# Reading the interface between a minibinder and a SlyX homolog

The binder covers a long helical surface on its target, the protein SlyX homolog from Rhodospirillales. Leucines, valines and a methionine run along this surface, interspersed with glutamines and charged side chains. The binder is a 93-residue minibinder that lays its first helix along the target, with a smaller contribution from its second helix.

Target sequence: MPSALESRLIDLESRLTHQEAMVDDLSDVIAAQDRTIARLVVQIRHLAGALRDVELGSIGSPADDKPPPHY

Starting binder sequence: SSQRERYREQVRQIISTLQDSASHIERTRRRLARRSADVDDDDANADIIVLAREEIAINIIIIGLAEYLGDDGVVRRARRERREAERVVAALR

This is the structural model for those sequences.
Amino acid sequence: MPSALESRLIDLESRLTHQEAMVDDLSDVIAAQDRTIARLVVQIRHLAGALRDVELGSIGSPADDKPPPHY
Amino acid sequence: SSQRERYREQVRQIISTLQDSASHIERTRRRLARRSADVDDDDANADIIVLAREEIAINIIIIGLAEYLGDDGVVRRARRERREAERVVAALR
Repeated sequence: MPSALESRLIDLESRLTHQEAMVDDLSDVIAAQDRTIARLVVQIRHLAGALRDVELGSIGSPADDKPPPHY
Repeated sequence: SSQRERYREQVRQIISTLQDSASHIERTRRRLARRSADVDDDDANADIIVLAREEIAINIIIIGLAEYLGDDGVVRRARRERREAERVVAALR
């Protein structure tokens, strides 16, 4: 049977491993969110370009092709 | 017109990006919950609440974009996922 001190060390090591796993999981989310934000910036720039193209080309367009109203 | 369809396709791609992000957060939140099931871990519960609040925020955005597109299936799914994340926050606060 482990000593009282050995049992405390085993418990502390187990808690540290558990916390390290939690930190790793949260770090993965942060990294994934950074990539998501970078993708959204690009996608929003493409959307802004597409909206500008509709506005510049709207002279002959039917009314139902109008861009959405501004908020 | 093809410009209107391109514009709507860009909005759908933003929704897809947001859905992927929300799904990753949900899977991580569920993994944290499983890791803490056998121990009382207030720090883990706080982290789970933070992740669930991010899911709520992302799904609110998805709802708005999908309502704009008239995509009722995406709206219903995003509302369901928002409510599930709200229940998680309520259960752990």

Every structure and binding outcome here is a computed prediction, and none comes from an experiment. Each design is compared with the template, meaning the best design so far, beginning with the starting sequence.

## Q3P

Is Q3P predicted to raise, lower or preserve binding to the target?

It is predicted to raise it. Near the start of the binder's first helix, Q3 rests against target V54. Proline keeps that contact and also reaches target D53. Its compact ring may fit well here, and proline is usually easier to accommodate in a helix's first turn than in its middle. Q3P enters the template.

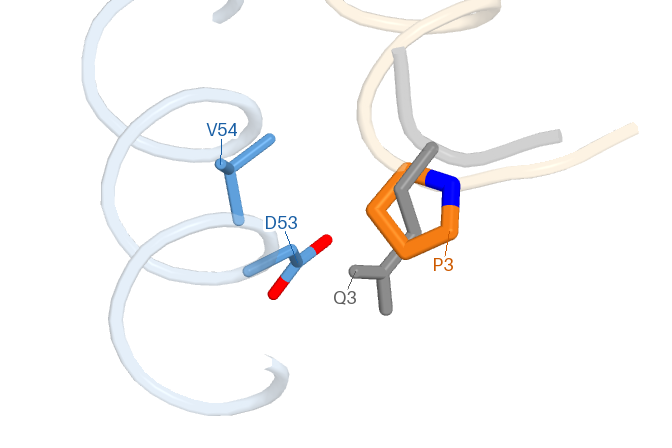
Q3P beside target D53 and V54, with the old side chain in gray, the new one in orange and target residues in blue. Each close-up shows one of several predicted models, with close polar atoms joined by dashes; only those that persist from model to model count as bonds in the text.

## T28M

Is T28M expected to harm or help the complex?

It is expected to harm it severely. Binder T28, in the first helix, sits against target D25 and V29, whereas the methionine design cannot be placed reliably on the target. The longer side chain may need more room than this spot offers. T28 stays.

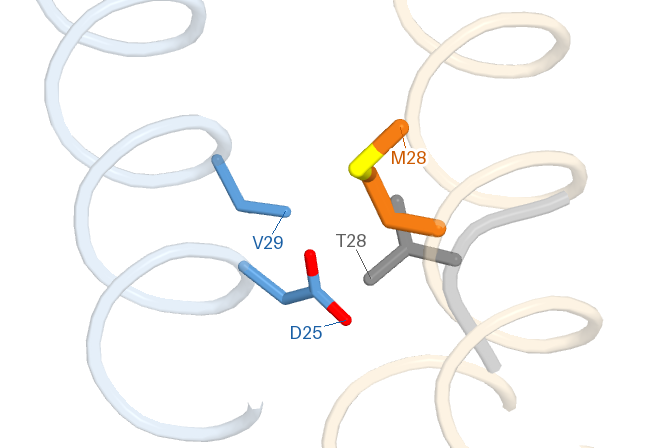
T28M with target D25 and V29.

## R35K

Which is modelled to bind more strongly, R35K or the template?

Neither, as they look equivalent. Late in the first helix, binder R35 touches target A21 and forms a salt bridge with target D25. Lysine keeps the bridge but loses the A21 contact, while binder S21 gains one with target T36. The shared positive charge may explain the tie. The template keeps R35.

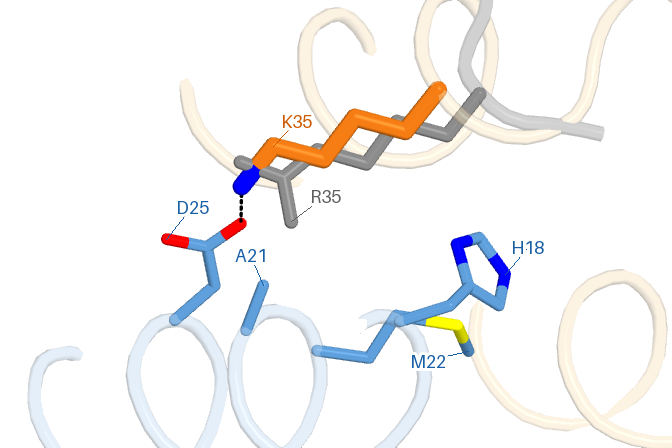
R35K with target H18, A21, M22 and D25.

## L18K

For predicted binding, is L18K an upgrade or a downgrade?

It is a large downgrade. Binder L18 meets target L40 midway along the first helix, and with lysine no dependable arrangement of the complex emerges. A likely cause is the cost of putting a charge against a nonpolar surface. L18 is retained.

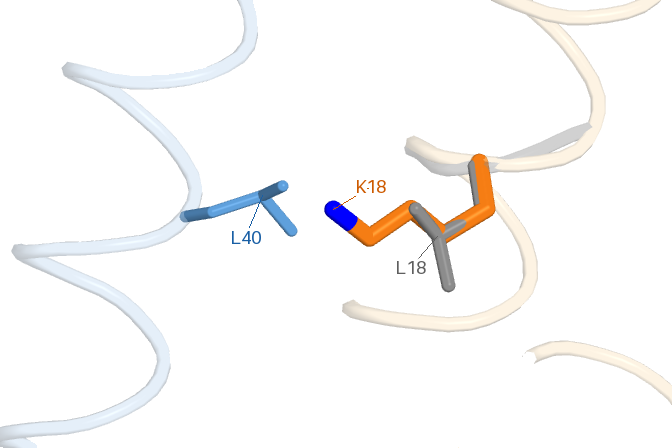
L18K overlaid on the template's pose, with target L40.

## R31K

What effect is R31K predicted to have on complex formation?

It should leave it essentially unaffected. Binder R31, in the first helix, forms a salt bridge with target D25. Lysine preserves the pairing and also lies against that aspartate, while binder A44 picks up target M22. Either positive side chain seems to serve, and R31 stays.

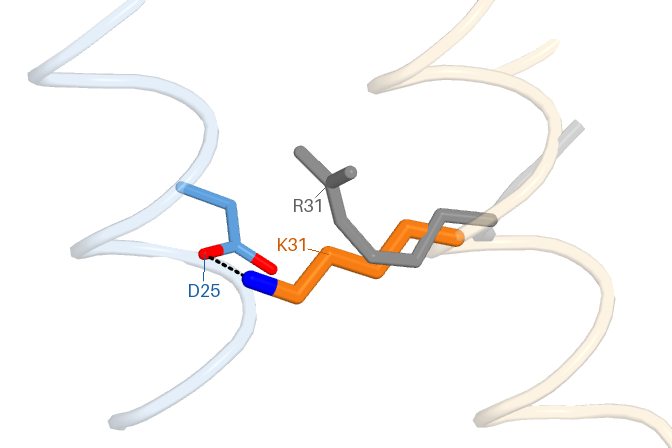
R31K with target D25.

## P3I/R31N

Is the P3I/R31N design predicted to bind more strongly?

No, it is predicted to bind far more weakly. In the template's first helix, P3 contacts target D53 and V54, and R31 pairs with target D25. The new design has no trustworthy bound structure. Neutral asparagine cannot form a salt bridge, which may contribute, but the effects of the two replacements cannot be separated. Neither is kept.

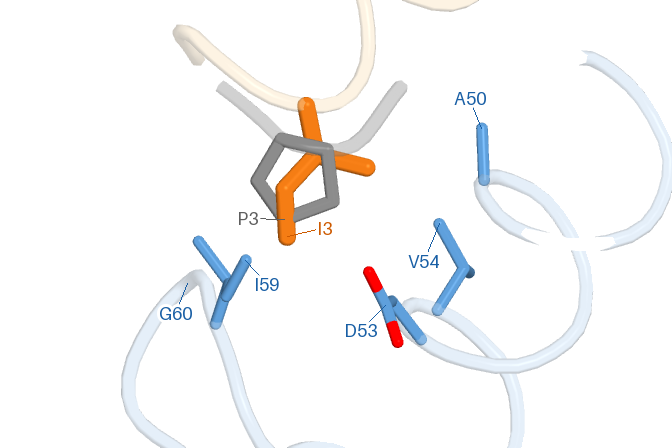
P3I with nearby target residues, including A50, D53 and V54.

## T17D

Does T17D raise, lower or preserve computed binding?

It lowers it sharply. Binder T17, in the first helix, lies against target R39 and L40 and hydrogen-bonds to target Q43. With aspartate, the binder's placement becomes uncertain. Although a negative charge might seem a match for R39, it probably suits neighbouring L40 poorly and may disturb the bond to Q43. T17 remains.

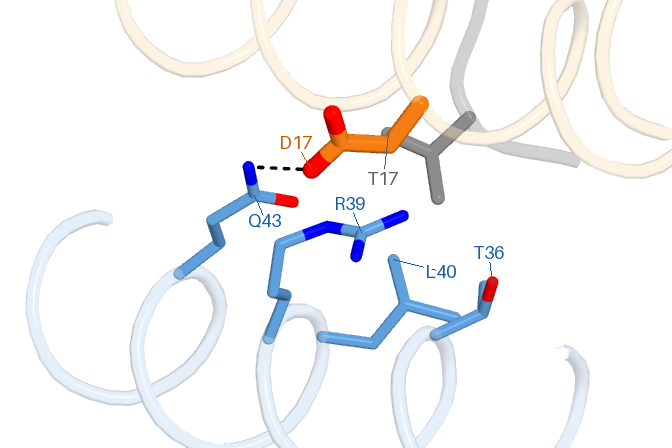
T17D with target T36, R39, L40 and Q43.

## Q10A/L32I

Is Q10A/L32I harmful or helpful to the modelled complex?

It is helpful. Both positions lie in the binder's first helix. Q10 touches target H46 and L47, and alanine keeps only L47. Binder L32 touches target M22 and D25, and isoleucine keeps only D25. Elsewhere, binder S21 gains contact with target T36, and binder L51 with target V29.

The new side chains may let the helices settle together better, though neither replacement can be credited alone. Both join the template.

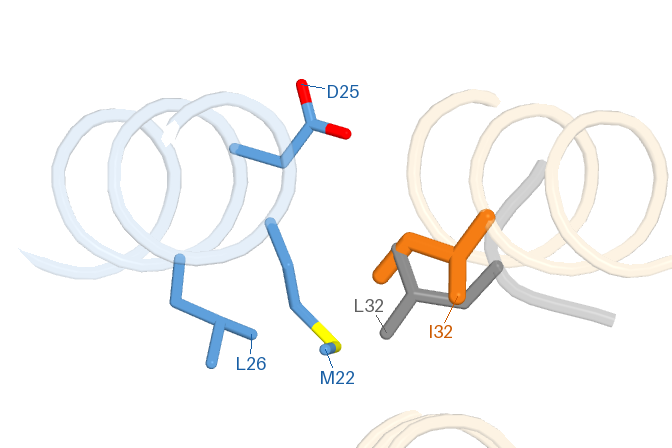
L32I with target M22, D25 and L26.

## D47A

Ranking D47A against the template, which has the stronger predicted binding?

The D47A design does. In the second helix, binder D47 holds a negative charge against nonpolar target L26. Alanine keeps the contact without the charge, a plausible reason for the gain.

Binder I32 now reaches target M22, binder L51 reaches target L26, and binder D43 hydrogen-bonds to target Q19. Binder S21 and H24 lose contact with target T36 and A32, respectively. D47A is carried forward.

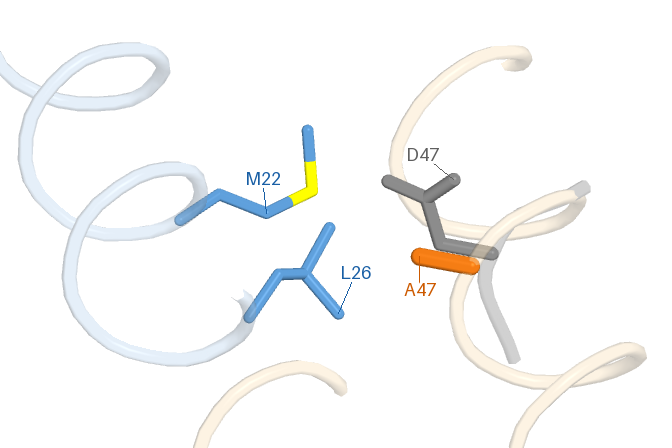
D47A with target M22 and L26.

## D41T

Is D41T an upgrade or a downgrade in expected binding?

It is a sideways move. Binder D41, in the loop between the first two helices, only grazes target Q19, and threonine makes no lasting contact. The position seems too peripheral for this replacement to matter. The template is unchanged.

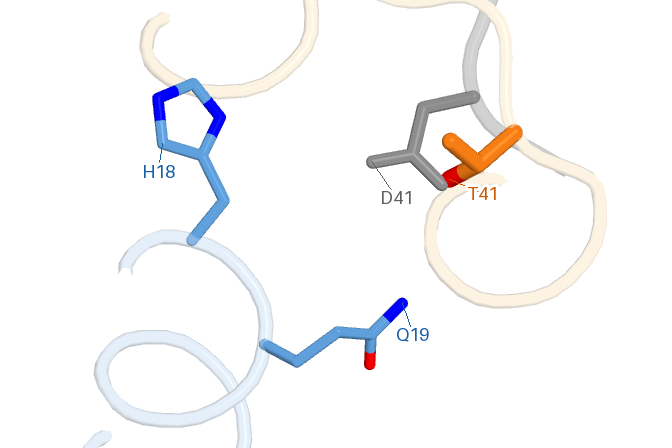
D41T with target H18 and Q19.

## P3R/A47R

How is P3R/A47R predicted to affect complex formation?

Complex formation is predicted to be strongly disfavoured. At binder position 3, arginine keeps target V54 but trades target D53 for G57. At binder position 47, it keeps target L26 and adds M22. Meanwhile, binder D43 loses its hydrogen bond to target Q19, and binder L51 parts from target V29.

A charge beside L26 may again be unwelcome, as aspartate seems to be, but P3R could also be responsible. The template keeps P3 and A47.

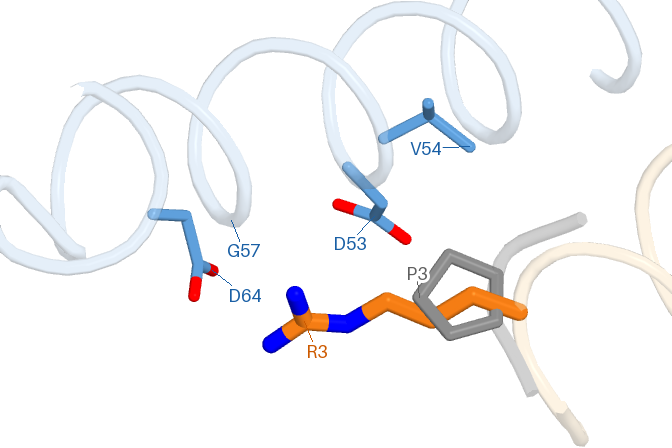
P3R with target D53, V54, G57 and D64.

## S21Q/I58T

Is S21Q/I58T expected to bind the target more strongly?

No, its predicted binding is weaker. Binder S21, in the first helix, hydrogen-bonds to target Q33. Glutamine spreads across target A32, Q33 and T36 and bonds to T36 instead, while binder H24 regains target A32. In the second helix, binder I58 only brushes target Q33, and threonine has no consistent partner.

Losing the serine's bond or making position 58 more polar could explain the decline, but the contacts do not settle which. Neither replacement is adopted.

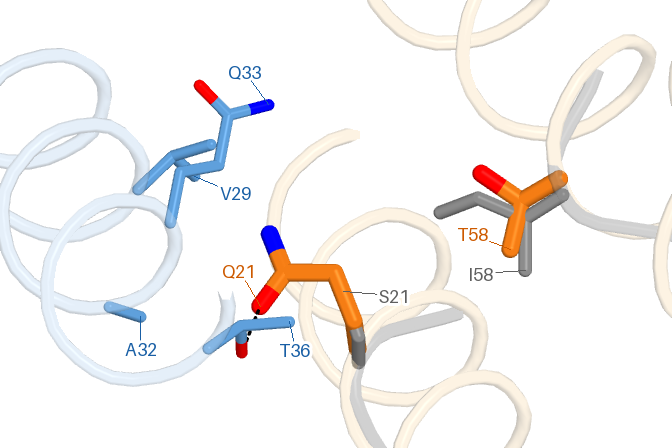
S21Q/I58T with target V29, A32, Q33 and T36.

## T17Y

Should T17Y be expected to raise, lower or preserve binding?

It lowers predicted binding. Tyrosine still meets target R39 and L40 but lacks threonine's hydrogen bond to target Q43. Binder Q13 also exchanges its backbone hydrogen bond to Q43 for simple packing, and target L40 contacts binder I14 in place of L18.

Together with T17D, this suggests that the site prefers a small, uncharged side chain able to bond with Q43. T17 stays.

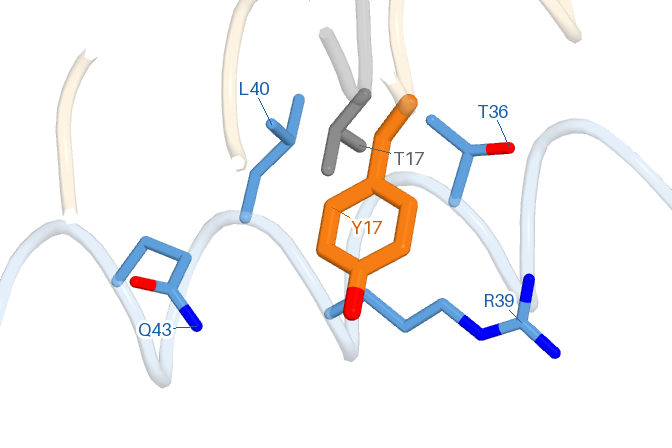
T17Y with target T36, R39, L40 and Q43.

## A44D

Does A44D harm or help the predicted complex?

It is roughly neutral. Binder A44, early in the second helix, has only a glancing contact with target M22. Aspartate lies against target H18 and M22 and hydrogen-bonds to H18. However, binder D43 loses its bond to target Q19, binder A47 shifts from target L26 to M22, and binder L51 also leaves L26. The gains and losses appear to cancel, and A44 remains.

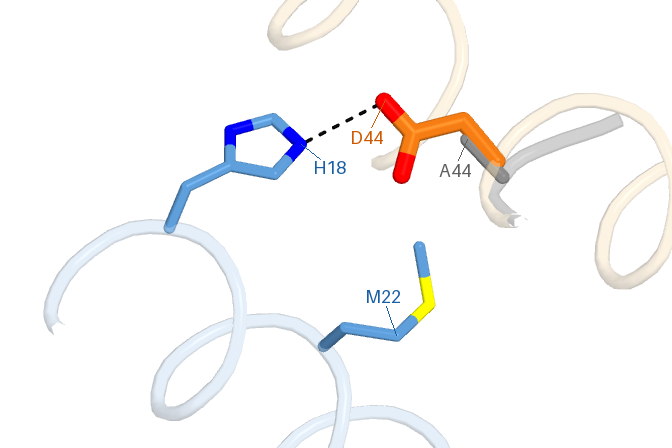
A44D with target H18 and M22.

## N45D

Between N45D and the template, which is computed to bind more strongly?

They come out about level. Neither asparagine nor aspartate at this position in the binder's second helix makes a sustained contact with the target, which probably explains why the added charge matters so little. N45 is retained.

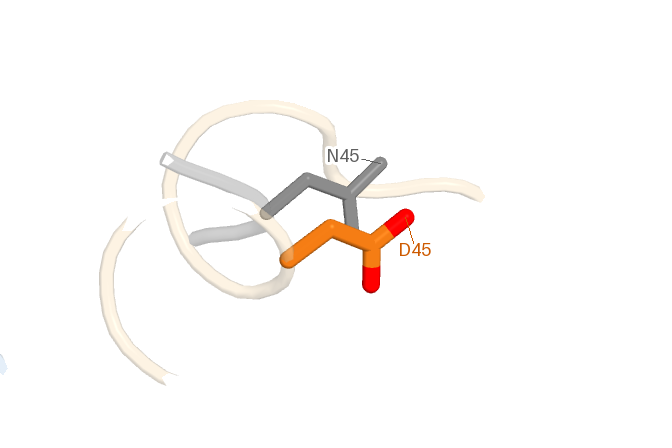
A close view of N45D in the binder.

## Y7V

For modelled binding, is Y7V an upgrade or a downgrade?

It is an upgrade. Binder Y7, early in the first helix, lies against target L47 and L51. Valine keeps both and adds target A50, while binder R4 gains contact with target V54. The smaller nonpolar side chain may allow a closer fit to this hydrophobic patch. Y7V enters the template.

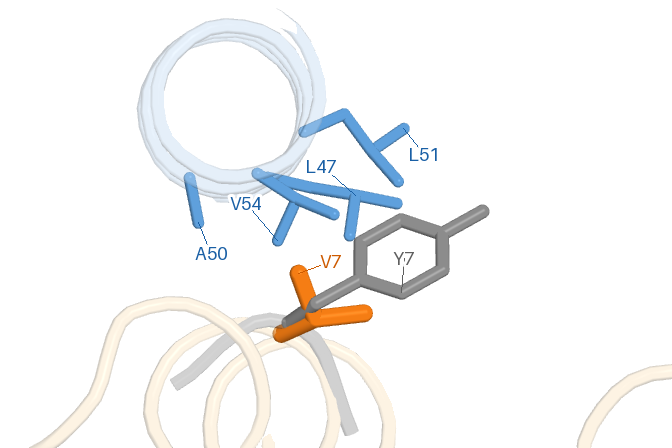
Y7V with target L47, A50, L51 and V54.

## L18Y

What is the predicted effect of L18Y on complex formation?

It leaves it about the same. Tyrosine at binder position 18 rests against target L40, as leucine does. Set beside L18K, this suggests that the position tolerates a larger side chain if it is uncharged and offers a nonpolar face. The template keeps L18.

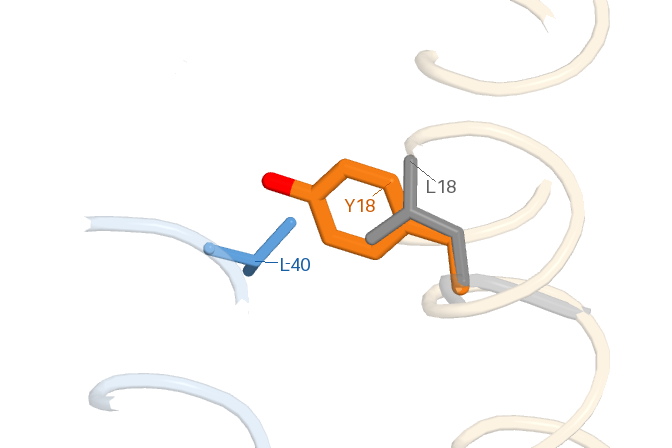
L18Y with target L40.

## Q3P/Y7V/Q10A/L32I/D47A

The best design overall carries these five replacements. Its predicted binding ranks far above that of the starting sequence, and its interface is modelled with confidence.

Final binder sequence: SSPRERVREAVRQIISTLQDSASHIERTRRRIARRSADVDDDDANAAIIVLAREEIAINIIIIGLAEYLGDDGVVRRARRERREAERVVAALR

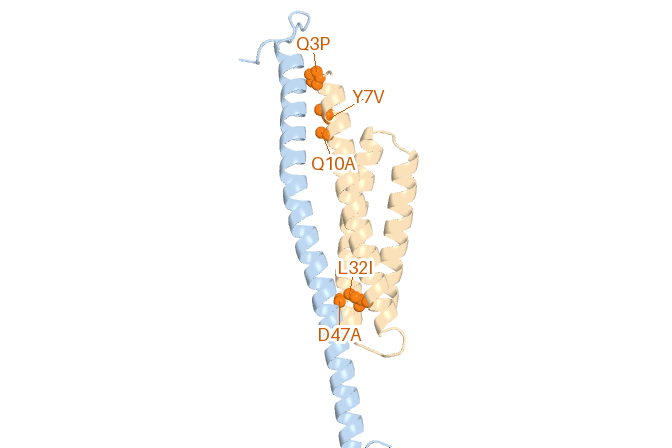
The whole final complex, with the target in pale blue, the binder in pale orange and side chains that differ from the start as orange spheres.

## What this target wants from a binder

The predictions favour compact, nonpolar side chains against the target's hydrophobic patches. At one end, binder P3 meets target D53 and V54, while binder V7, A10, V11 and I14 gather around target L47. At the other, binder I32, A47 and L51 cover target M22, L26 and V29. The evidence for A10 and I32 applies only to the pair.

In the middle, the models favour threonine at binder position 17, bonded to target Q43, and leucine or tyrosine at position 18, against target L40. Small polar residues appear to suit binder positions 21 and 28, although position 21 is never varied alone. Binder positions 31 and 35 supply positive charge to target D25, and each accepts lysine in place of arginine. The replacements tried at binder positions 41, 44 and 45 make little difference.

The predictions argue against charged side chains facing the target's leucines at binder positions 17, 18 and 47, and against added bulk at positions 17 and 28. A side chain that touches more of the target does not necessarily improve predicted binding, especially when its neighbours lose hydrogen bonds or packing in exchange.